# Substitutions in a minibinder against an ABM domain protein

The target is an ABM domain-containing protein from Rotaria. The binding site combines a helical surface with a neighboring loop and strand residues. Target and binder are modeled together, so all structures and outcomes here are predictions rather than measurements.

Target sequence: MTESDIHYIVDIYIKLESVEKVRAMLLKIVQDSRNQDGCMEYELFENLNDQSNFMFIETWGNEAAFENHSQSDHIQQASLDINSYLAKATDIKRYKYLKIPSKQLNTRNKSRFCTLF

Starting binder, 85 residues: SQAERNLAELESILAKFRGRIFDHLKKLAGGLISDEEIEALIDGFEEAAIERQRAEPDAHPFVIYQTKPSELQLEANAIIDARKQ

Predicted starting complex, target first:
Amino acid sequence: MTESDIHYIVDIYIKLESVEKVRAMLLKIVQDSRNQDGCMEYELFENLNDQSNFMFIETWGNEAAFENHSQSDHIQQASLDINSYLAKATDIKRYKYLKIPSKQLNTRNKSRFCTLF
Amino acid sequence: SQAERNLAELESILAKFRGRIFDHLKKLAGGLISDEEIEALIDGFEEAAIERQRAEPDAHPFVIYQTKPSELQLEANAIIDARKQ
């Protein structure tokens, strides 16, 4: 993971009666997307406090790789199919990884257990 | 400028996928939404996407595009559900 990589958080909200069906559809998207050029990470999560909410974490090596992914037939069709079951609008955010400076890591190595909150 | 390129790219994306969105909504509606109503829904969605890109000129066009079809679909679903009663 580098600072030049681009991270996408995609939150999807599905009607509760459709969650089982859509979960399978989302897992297929993960399988198909991991094989695309420039895909560094493509993971699916369920929100433990909101059963309607699924989240993708995607890491792409550059913007062109993300654009090619976004334009691919399997993503375009899958997005439309999943959108039929939405309870709430999809949210997509872009993030840059913030690396801990190497000098700070060297001085704080033995305090790693204290970084949880 | 990058803002002008982003807006042009968004317009290209919208034009490229309009037909696919139309076909999807027509199939989903099963006759409950007319072709003219579908076109009007898509027109409104495209106008809103362009307006958002202008308000957020540095936003990635594909992020703008991908979030907006979900909003269009929610509007269409509400109409379909109301008409099935």
């Amino acid at each position: 993971m580098t600072e030049s990589d681009i991270h996408y958080i995609v939150d999807i909200y599905i009607k509760l009666e459709s969650v089982e069906k859509v979960r399978a559809m989302l897992l297929k998207i993960v399988q198909d997307s991991r094989n695309q050029d420039g895909c560094m990470e493509y993971e699916l999560f369920e929100n433990l406090n909101d059963q309607s909410n699924f989240m993708f974490i995607e890491t792409w090596g550059n913007e062109a790789a993300f654009e090619n992914h976004s334009q691919s037939d399997h993503i375009q069709q899958a997005s439309l199919d999943i959108n039929s079951y939405l309870a709430k609008a999809t949210d997509i955010k872009r993030y840059k990884y913030l690396k801990i400076p190497s000098k700070q890591l060297n001085t704080r190595n033995k305090s790693r257990f204290c970084t949880l909150f | 400028s990058q803002a002008e390129r982003n807006l042009a790219e968004l317009e290209s994306i919208l034009a490229k996928f309009r037909g696919r969105i139309f076909d999807h909504l027509k199939k989903l509606a099963g006759g409950l939404i007319s072709d003219e109503e579908i076109e009007a829904l898509i027109d409104g969605f495209e106008e809103a996407a362009i307006e958002r890109q202008r308000a957020e000129p540095d936003a990635h066009p594909f992020v703008i595009y991908q979030t907006k079809p979900s909003e269009l679909q929610l509007e269409a679903n509400a109409i379909i559900d109301a008409r099935k009663q």

The binder meets the site mainly through its first and third helices. Each variant is made from the running best, initially the starting design, and compared with it.

## Leu28Ile + Tyr65Lys

Where Leu28Ile + Tyr65Lys is made, predicted affinity falls sharply, and no reliable pose emerges. Binder Leu28, in the first helix, only grazes target Ser84, while Tyr65, in the third, hydrogen-bonds to target Gln76. Replacing that ring with a flexible, charged chain may cost the bond, but the two substitutions cannot be separated.

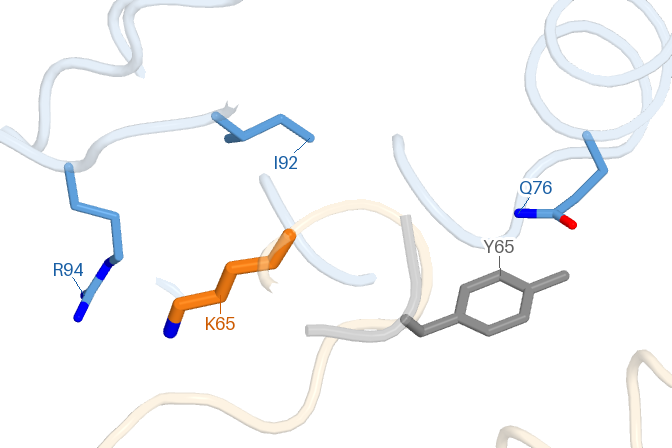
Tyr65Lys laid onto the earlier pose, with the old side chain gray, the new one orange, and target Gln76, Ile92 and Arg94 blue. Each close-up shows one of several predicted models, with close polar atoms joined by dashes; the text goes by what most predictions agree on, which may be fewer bonds.

## Arg20Tyr + Phe62His

The Arg20Tyr + Phe62His variant is predicted to bind far more weakly than the running best, with no dependable placement. Binder Arg20, in the first helix, forms a salt bridge with target Asp73, which tyrosine cannot reproduce. Binder Phe62, in the third, lies against target Glu67, Ser70 and Gln71, and histidine is more polar. Either change could be responsible.

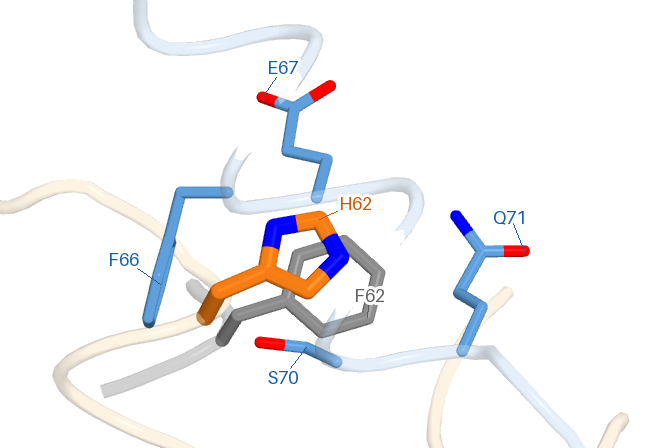
Phe62His laid onto the earlier pose, beside target Phe66, Glu67, Ser70 and Gln71.

## His24Arg

It would seem that His24Arg leaves predicted affinity much lower. Binder His24, in the first helix, rests on target Leu80 and hydrogen-bonds to its backbone. The variant has no settled pose, but a compact ring plausibly combines these roles better than a long, charged chain.

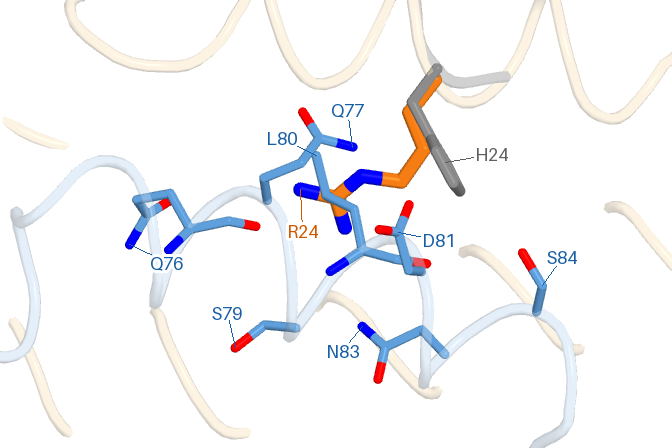
His24Arg laid onto the earlier pose, near target Leu80, Asp81 and Ser84.

## Glu71Lys

The computed effect of Glu71Lys on binding is a large reduction, leaving the pose uncertain. Binder Glu71, in the third helix, has only a glancing contact with target Ala89. That does not explain the result, though the charge reversal may matter.

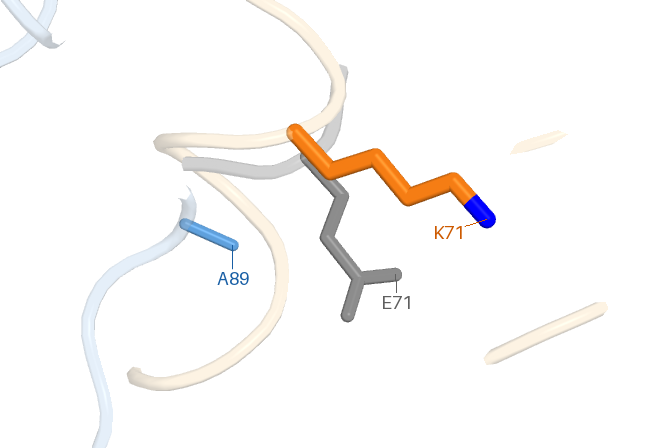
Glu71Lys laid onto the earlier pose, beside target Ala89.

## Arg20Ala + Asn77Leu

Relative to the running best, Arg20Ala + Asn77Leu greatly weakens the modeled association, and no credible pose remains. Alanine gives up the salt bridge to target Asp73. Leucine's side chain cannot replace the hydrogen bond from binder Asn77, in the third helix, to the backbone of target Ser84. Either loss could matter.

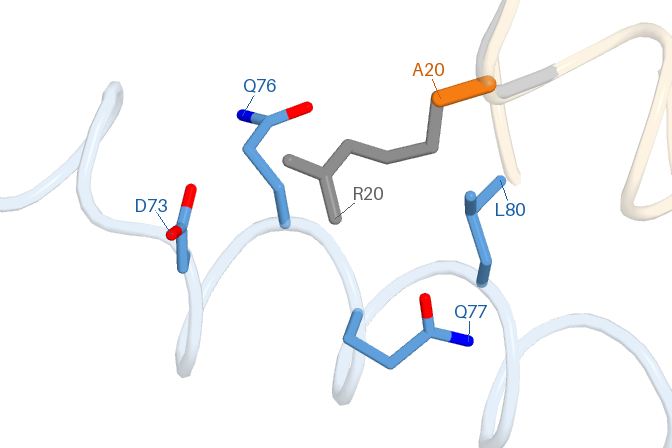
Arg20Ala laid onto the earlier pose, near target Asp73, Gln76, Gln77 and Leu80.

## Tyr65Glu + Leu74Trp

Where Tyr65Glu + Leu74Trp is made, expected affinity drops steeply and the binder's placement becomes unclear. Binder Leu74, in the third helix, nestles against target loop residues Leu86, Lys88 and Ala89. Tryptophan may be too bulky there, but the tyrosine that bonds to target Gln76 is also gone.

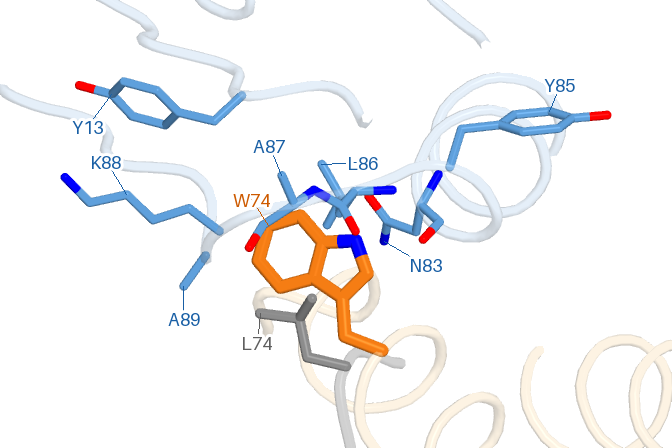
Leu74Trp laid onto the earlier pose, near target Leu86, Ala87, Lys88 and Ala89.

## Phe62Leu

The Phe62Leu variant is a stronger predicted binder than the running best. Leucine keeps the contacts with target Glu67, Ser70 and Gln71 and adds target Phe66, suggesting that its branched, nonpolar shape fits this helical surface well. It becomes the running best.

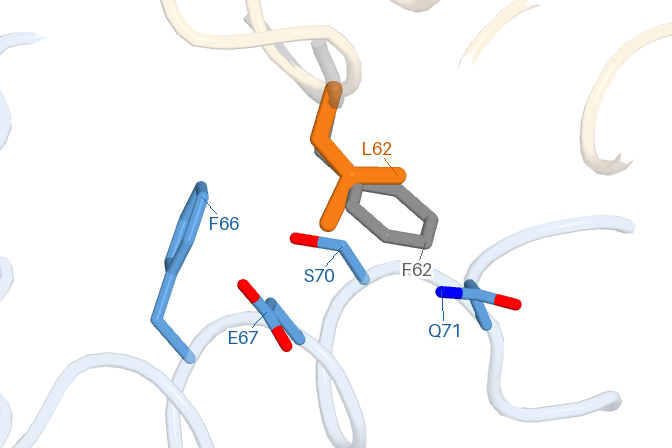
Phe62Leu beside target Phe66, Glu67, Ser70 and Gln71.

## His60Tyr + Leu74Lys

It would seem that His60Tyr + Leu74Lys leaves computed affinity far lower, without a trustworthy pose. Binder His60, in a loop, hydrogen-bonds to target Glu63 and Glu67 and leans on Arg94. The longer tyrosine may miss those bonds, while lysine at binder position 74 brings a positive charge near target Lys88. Neither effect is isolated.

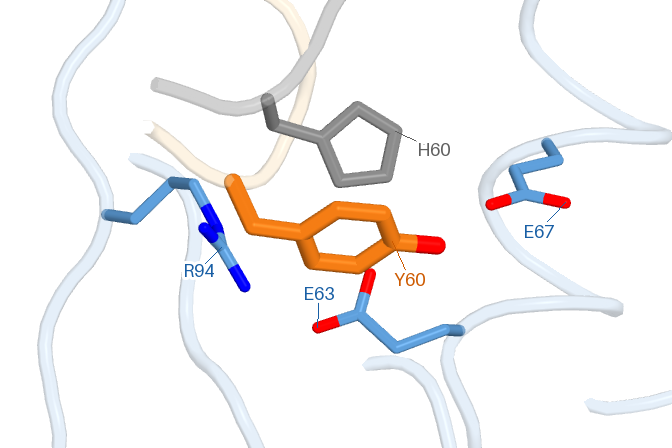
His60Tyr laid onto the earlier pose, near target Glu63, Glu67 and Arg94.

## His24Tyr + Val63Ile

The predicted effect of His24Tyr + Val63Ile is a large reduction in binding, with the pose unresolved. In the running best, binder His24 bonds to target Ser84 as well as the Leu80 backbone. Binder Val63, in the third helix, sits on target strand residues Ile92 and Arg94. Both replacements are larger and might crowd their partners.

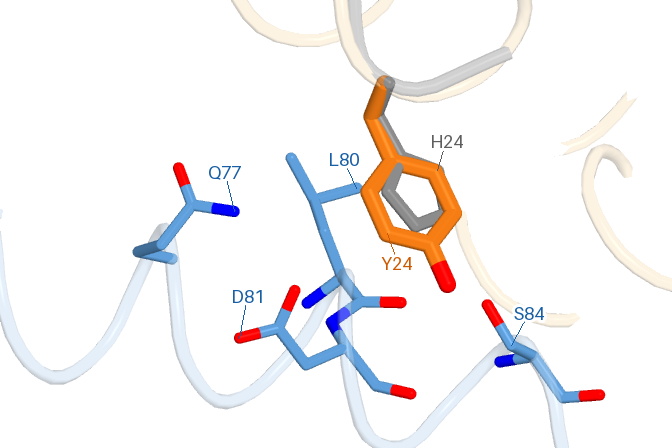
His24Tyr laid onto the earlier pose, near target Gln77, Leu80, Asp81 and Ser84.

## Leu28Val + Gln73Gly

Relative to the running best, Leu28Val + Gln73Gly strengthens the modeled association. Valine, like leucine, just brushes target Ser84. Binder Gln73, in the third helix, lies against target Asn83 and Ser84, whereas glycine hardly reaches Asn83.

Binder Asn77 and the backbone of binder Pro69 gain hydrogen bonds to target Asn83, although binder His24 loses its bond to target Ser84. Removing a side chain may let the helix settle closer, but the credit belongs to the pair. Both are carried forward.

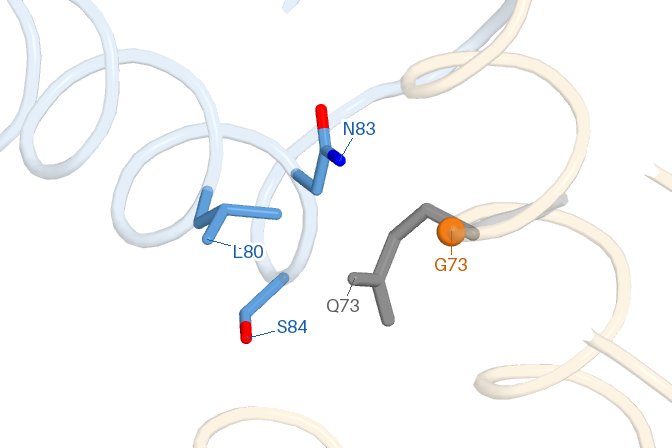
Gln73Gly near target Leu80, Asn83 and Ser84.

## Gln66Phe + Pro69Leu

Where Gln66Phe + Pro69Leu is made, predicted affinity climbs sharply. Both positions lie in the binder's third helix. Glutamine touches target Ile92, whereas phenylalanine lies against target Ser70, Ile75 and Ser79. Leucine keeps the backbone bond to target Asn83 and adds packing with target Leu80.

Elsewhere, binder His60, Tyr65 and Asn77 gain contacts, while Leu62 and Thr67 lose some. Burying more nonpolar surface probably helps, and removing proline may steady the helix, though each substitution's share is unknown. Both join the running best.

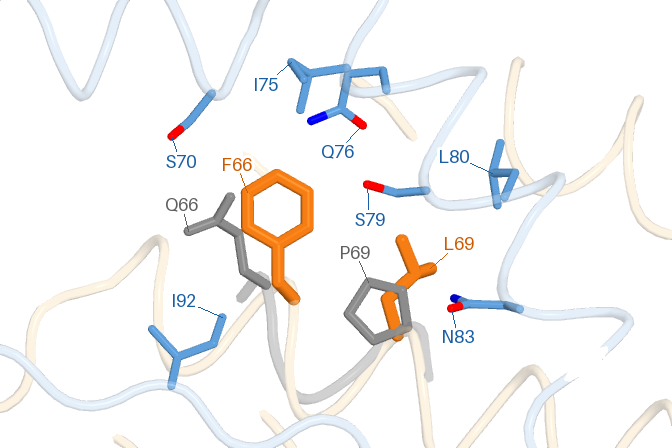
Gln66Phe + Pro69Leu among target Ser70, Ile75, Ser79, Leu80 and Asn83.

## Leu62Tyr

The Leu62Tyr variant is about the same as the running best in predicted binding. Tyrosine keeps target Glu67 and Ser70 and trades target Phe66 for Gln71. The position can evidently hold a ring, so size alone is unlikely to explain leucine's earlier advantage over phenylalanine. Leucine stays.

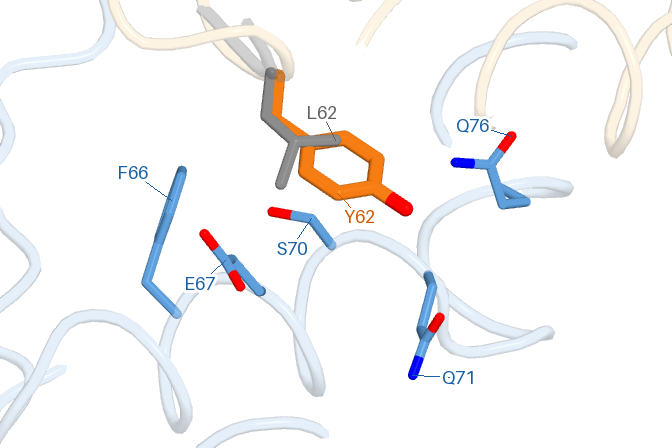
Leu62Tyr beside target Phe66, Glu67, Ser70 and Gln71.

## Glu9Ala + Glu71Ala

It would seem that Glu9Ala + Glu71Ala leaves predicted affinity about where it was. Binder Glu9, in the first helix, sits near the like charge of target Glu67, and neither alanine makes a lasting contact. Removing that possible repulsion brings no net gain here, and binder position 71 appears not to need an acid. The pair is not kept.

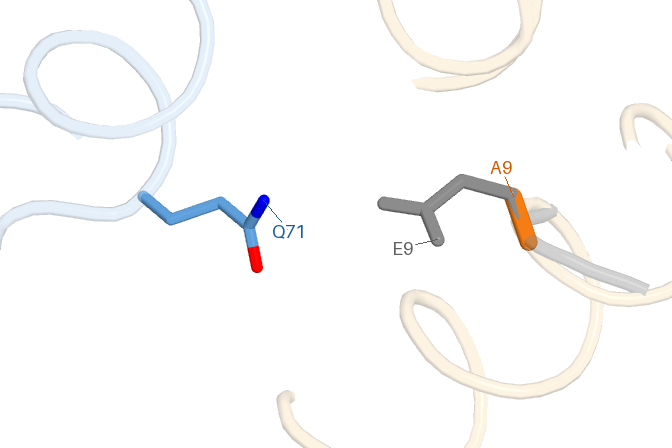
Glu9Ala near target Gln71.

## Leu62Gln + Leu74Asp

The computed effect of Leu62Gln + Leu74Asp is a large reduction in binding. Glutamine retains target Phe66 and Ser70 but loses Glu67, as does binder His60. Aspartate touches target Lys88 and bonds to the Ala89 backbone but loses Leu86. The new hydrogen bond apparently cannot offset making both nonpolar positions polar.

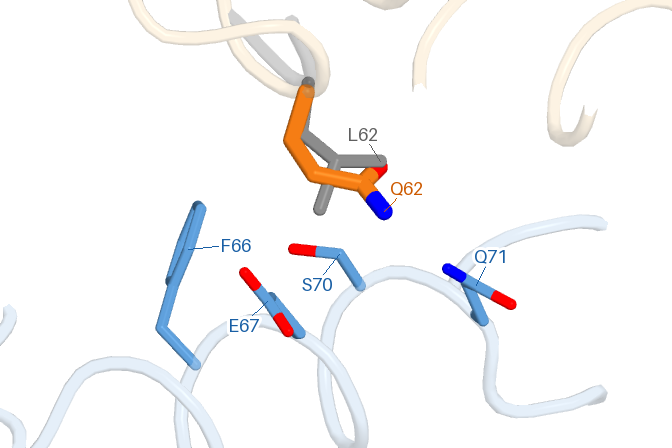
Leu62Gln beside target Phe66, Glu67, Ser70 and Gln71.

## Ile13Arg

Relative to the running best, Ile13Arg weakens the modeled association. Binder Ile13, in the first helix, scarcely meets target Gln71, while arginine hydrogen-bonds to target Gln76 and the Ser70 backbone. However, binder Lys16 and Phe17 lose target Gln71, and binder Arg20 loses target Gln76. The new bonds seem to come at the neighbors' expense.

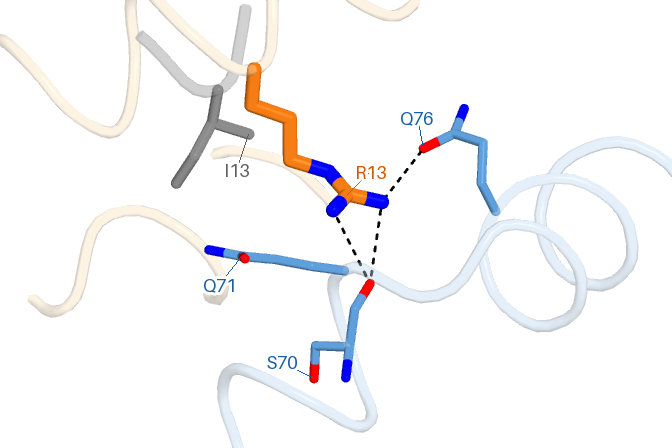
Ile13Arg near target Ser70, Gln71 and Gln76.

## Leu74Tyr

Where Leu74Tyr is made, expected affinity declines. Tyrosine keeps target Lys88 and reaches Ala87, but gives up Leu86 and Ala89. This lone substitution suggests that leucine's shape suits the loop, consistent with the paired variants carrying tryptophan, lysine or aspartate here.

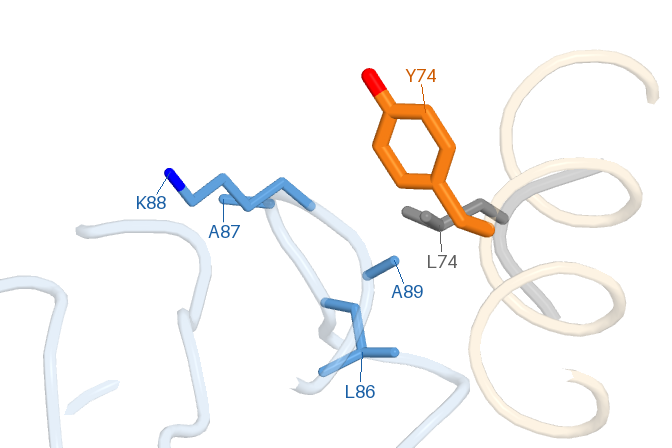
Leu74Tyr beside target Leu86, Ala87, Lys88 and Ala89.

## Leu69Met

The Leu69Met variant is essentially no different from the running best in predicted binding. Methionine preserves the packing with target Leu80 and the backbone bond to Asn83, and also reaches Ser79. Either nonpolar chain seems adequate, and leucine is retained.

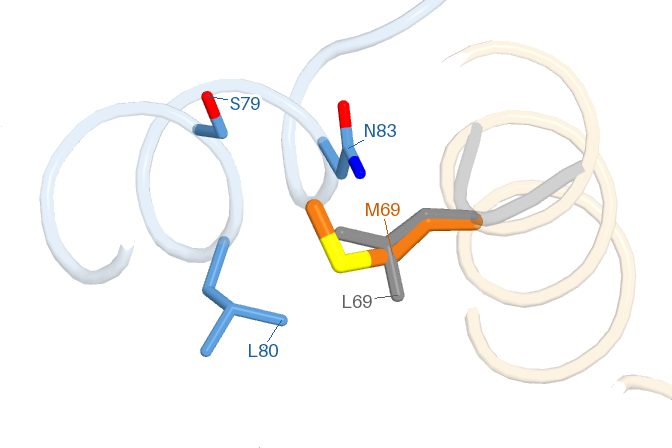
Leu69Met near target Ser79, Leu80 and Asn83.

## What the predictions favor

The best design overall carries Leu28Val + Phe62Leu + Gln66Phe + Pro69Leu + Gln73Gly. It is predicted to bind far better than the start, with a confidently modeled interface.

Final binder: SQAERNLAELESILAKFRGRIFDHLKKVAGGLISDEEIEALIDGFEEAAIERQRAEPDAHPLVIYFTKLSELGLEANAIIDARKQ

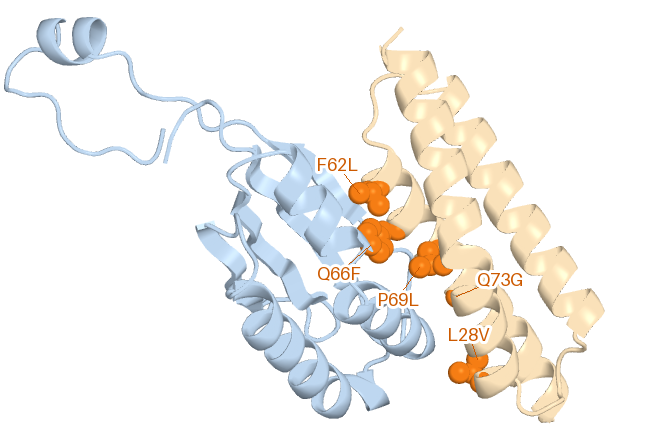
The final complex, with the target pale blue, the binder pale orange, and side chains that differ from the start as orange spheres.

The predictions favor a largely nonpolar face on the binder's third helix: leucine or tyrosine at 62 against the target's helical surface, phenylalanine at 66 against target Ile75, leucine or methionine at 69 against target Leu80, and leucine at 74 against the loop. Glycine at 73 is favored together with valine at 28.

Polar contacts surround this face. Binder His24 bonds to the target Leu80 backbone, Arg20 pairs with target Asp73, His60 with target Glu67, Tyr65 with target Gln76, and Asn77 with the backbone of target Asn83 and Ser84. These are worth preserving, as is Val63 on the target strand, although only His24 is changed alone. Binder Lys16, Phe17, Ser70 and Asp81 also make contacts but remain untested.

The predictions argue against arginine at binder positions 13 and 24, lysine at 71, and large rings or charges at 74. They favor close packing that preserves neighboring contacts over an added hydrogen bond that disrupts them.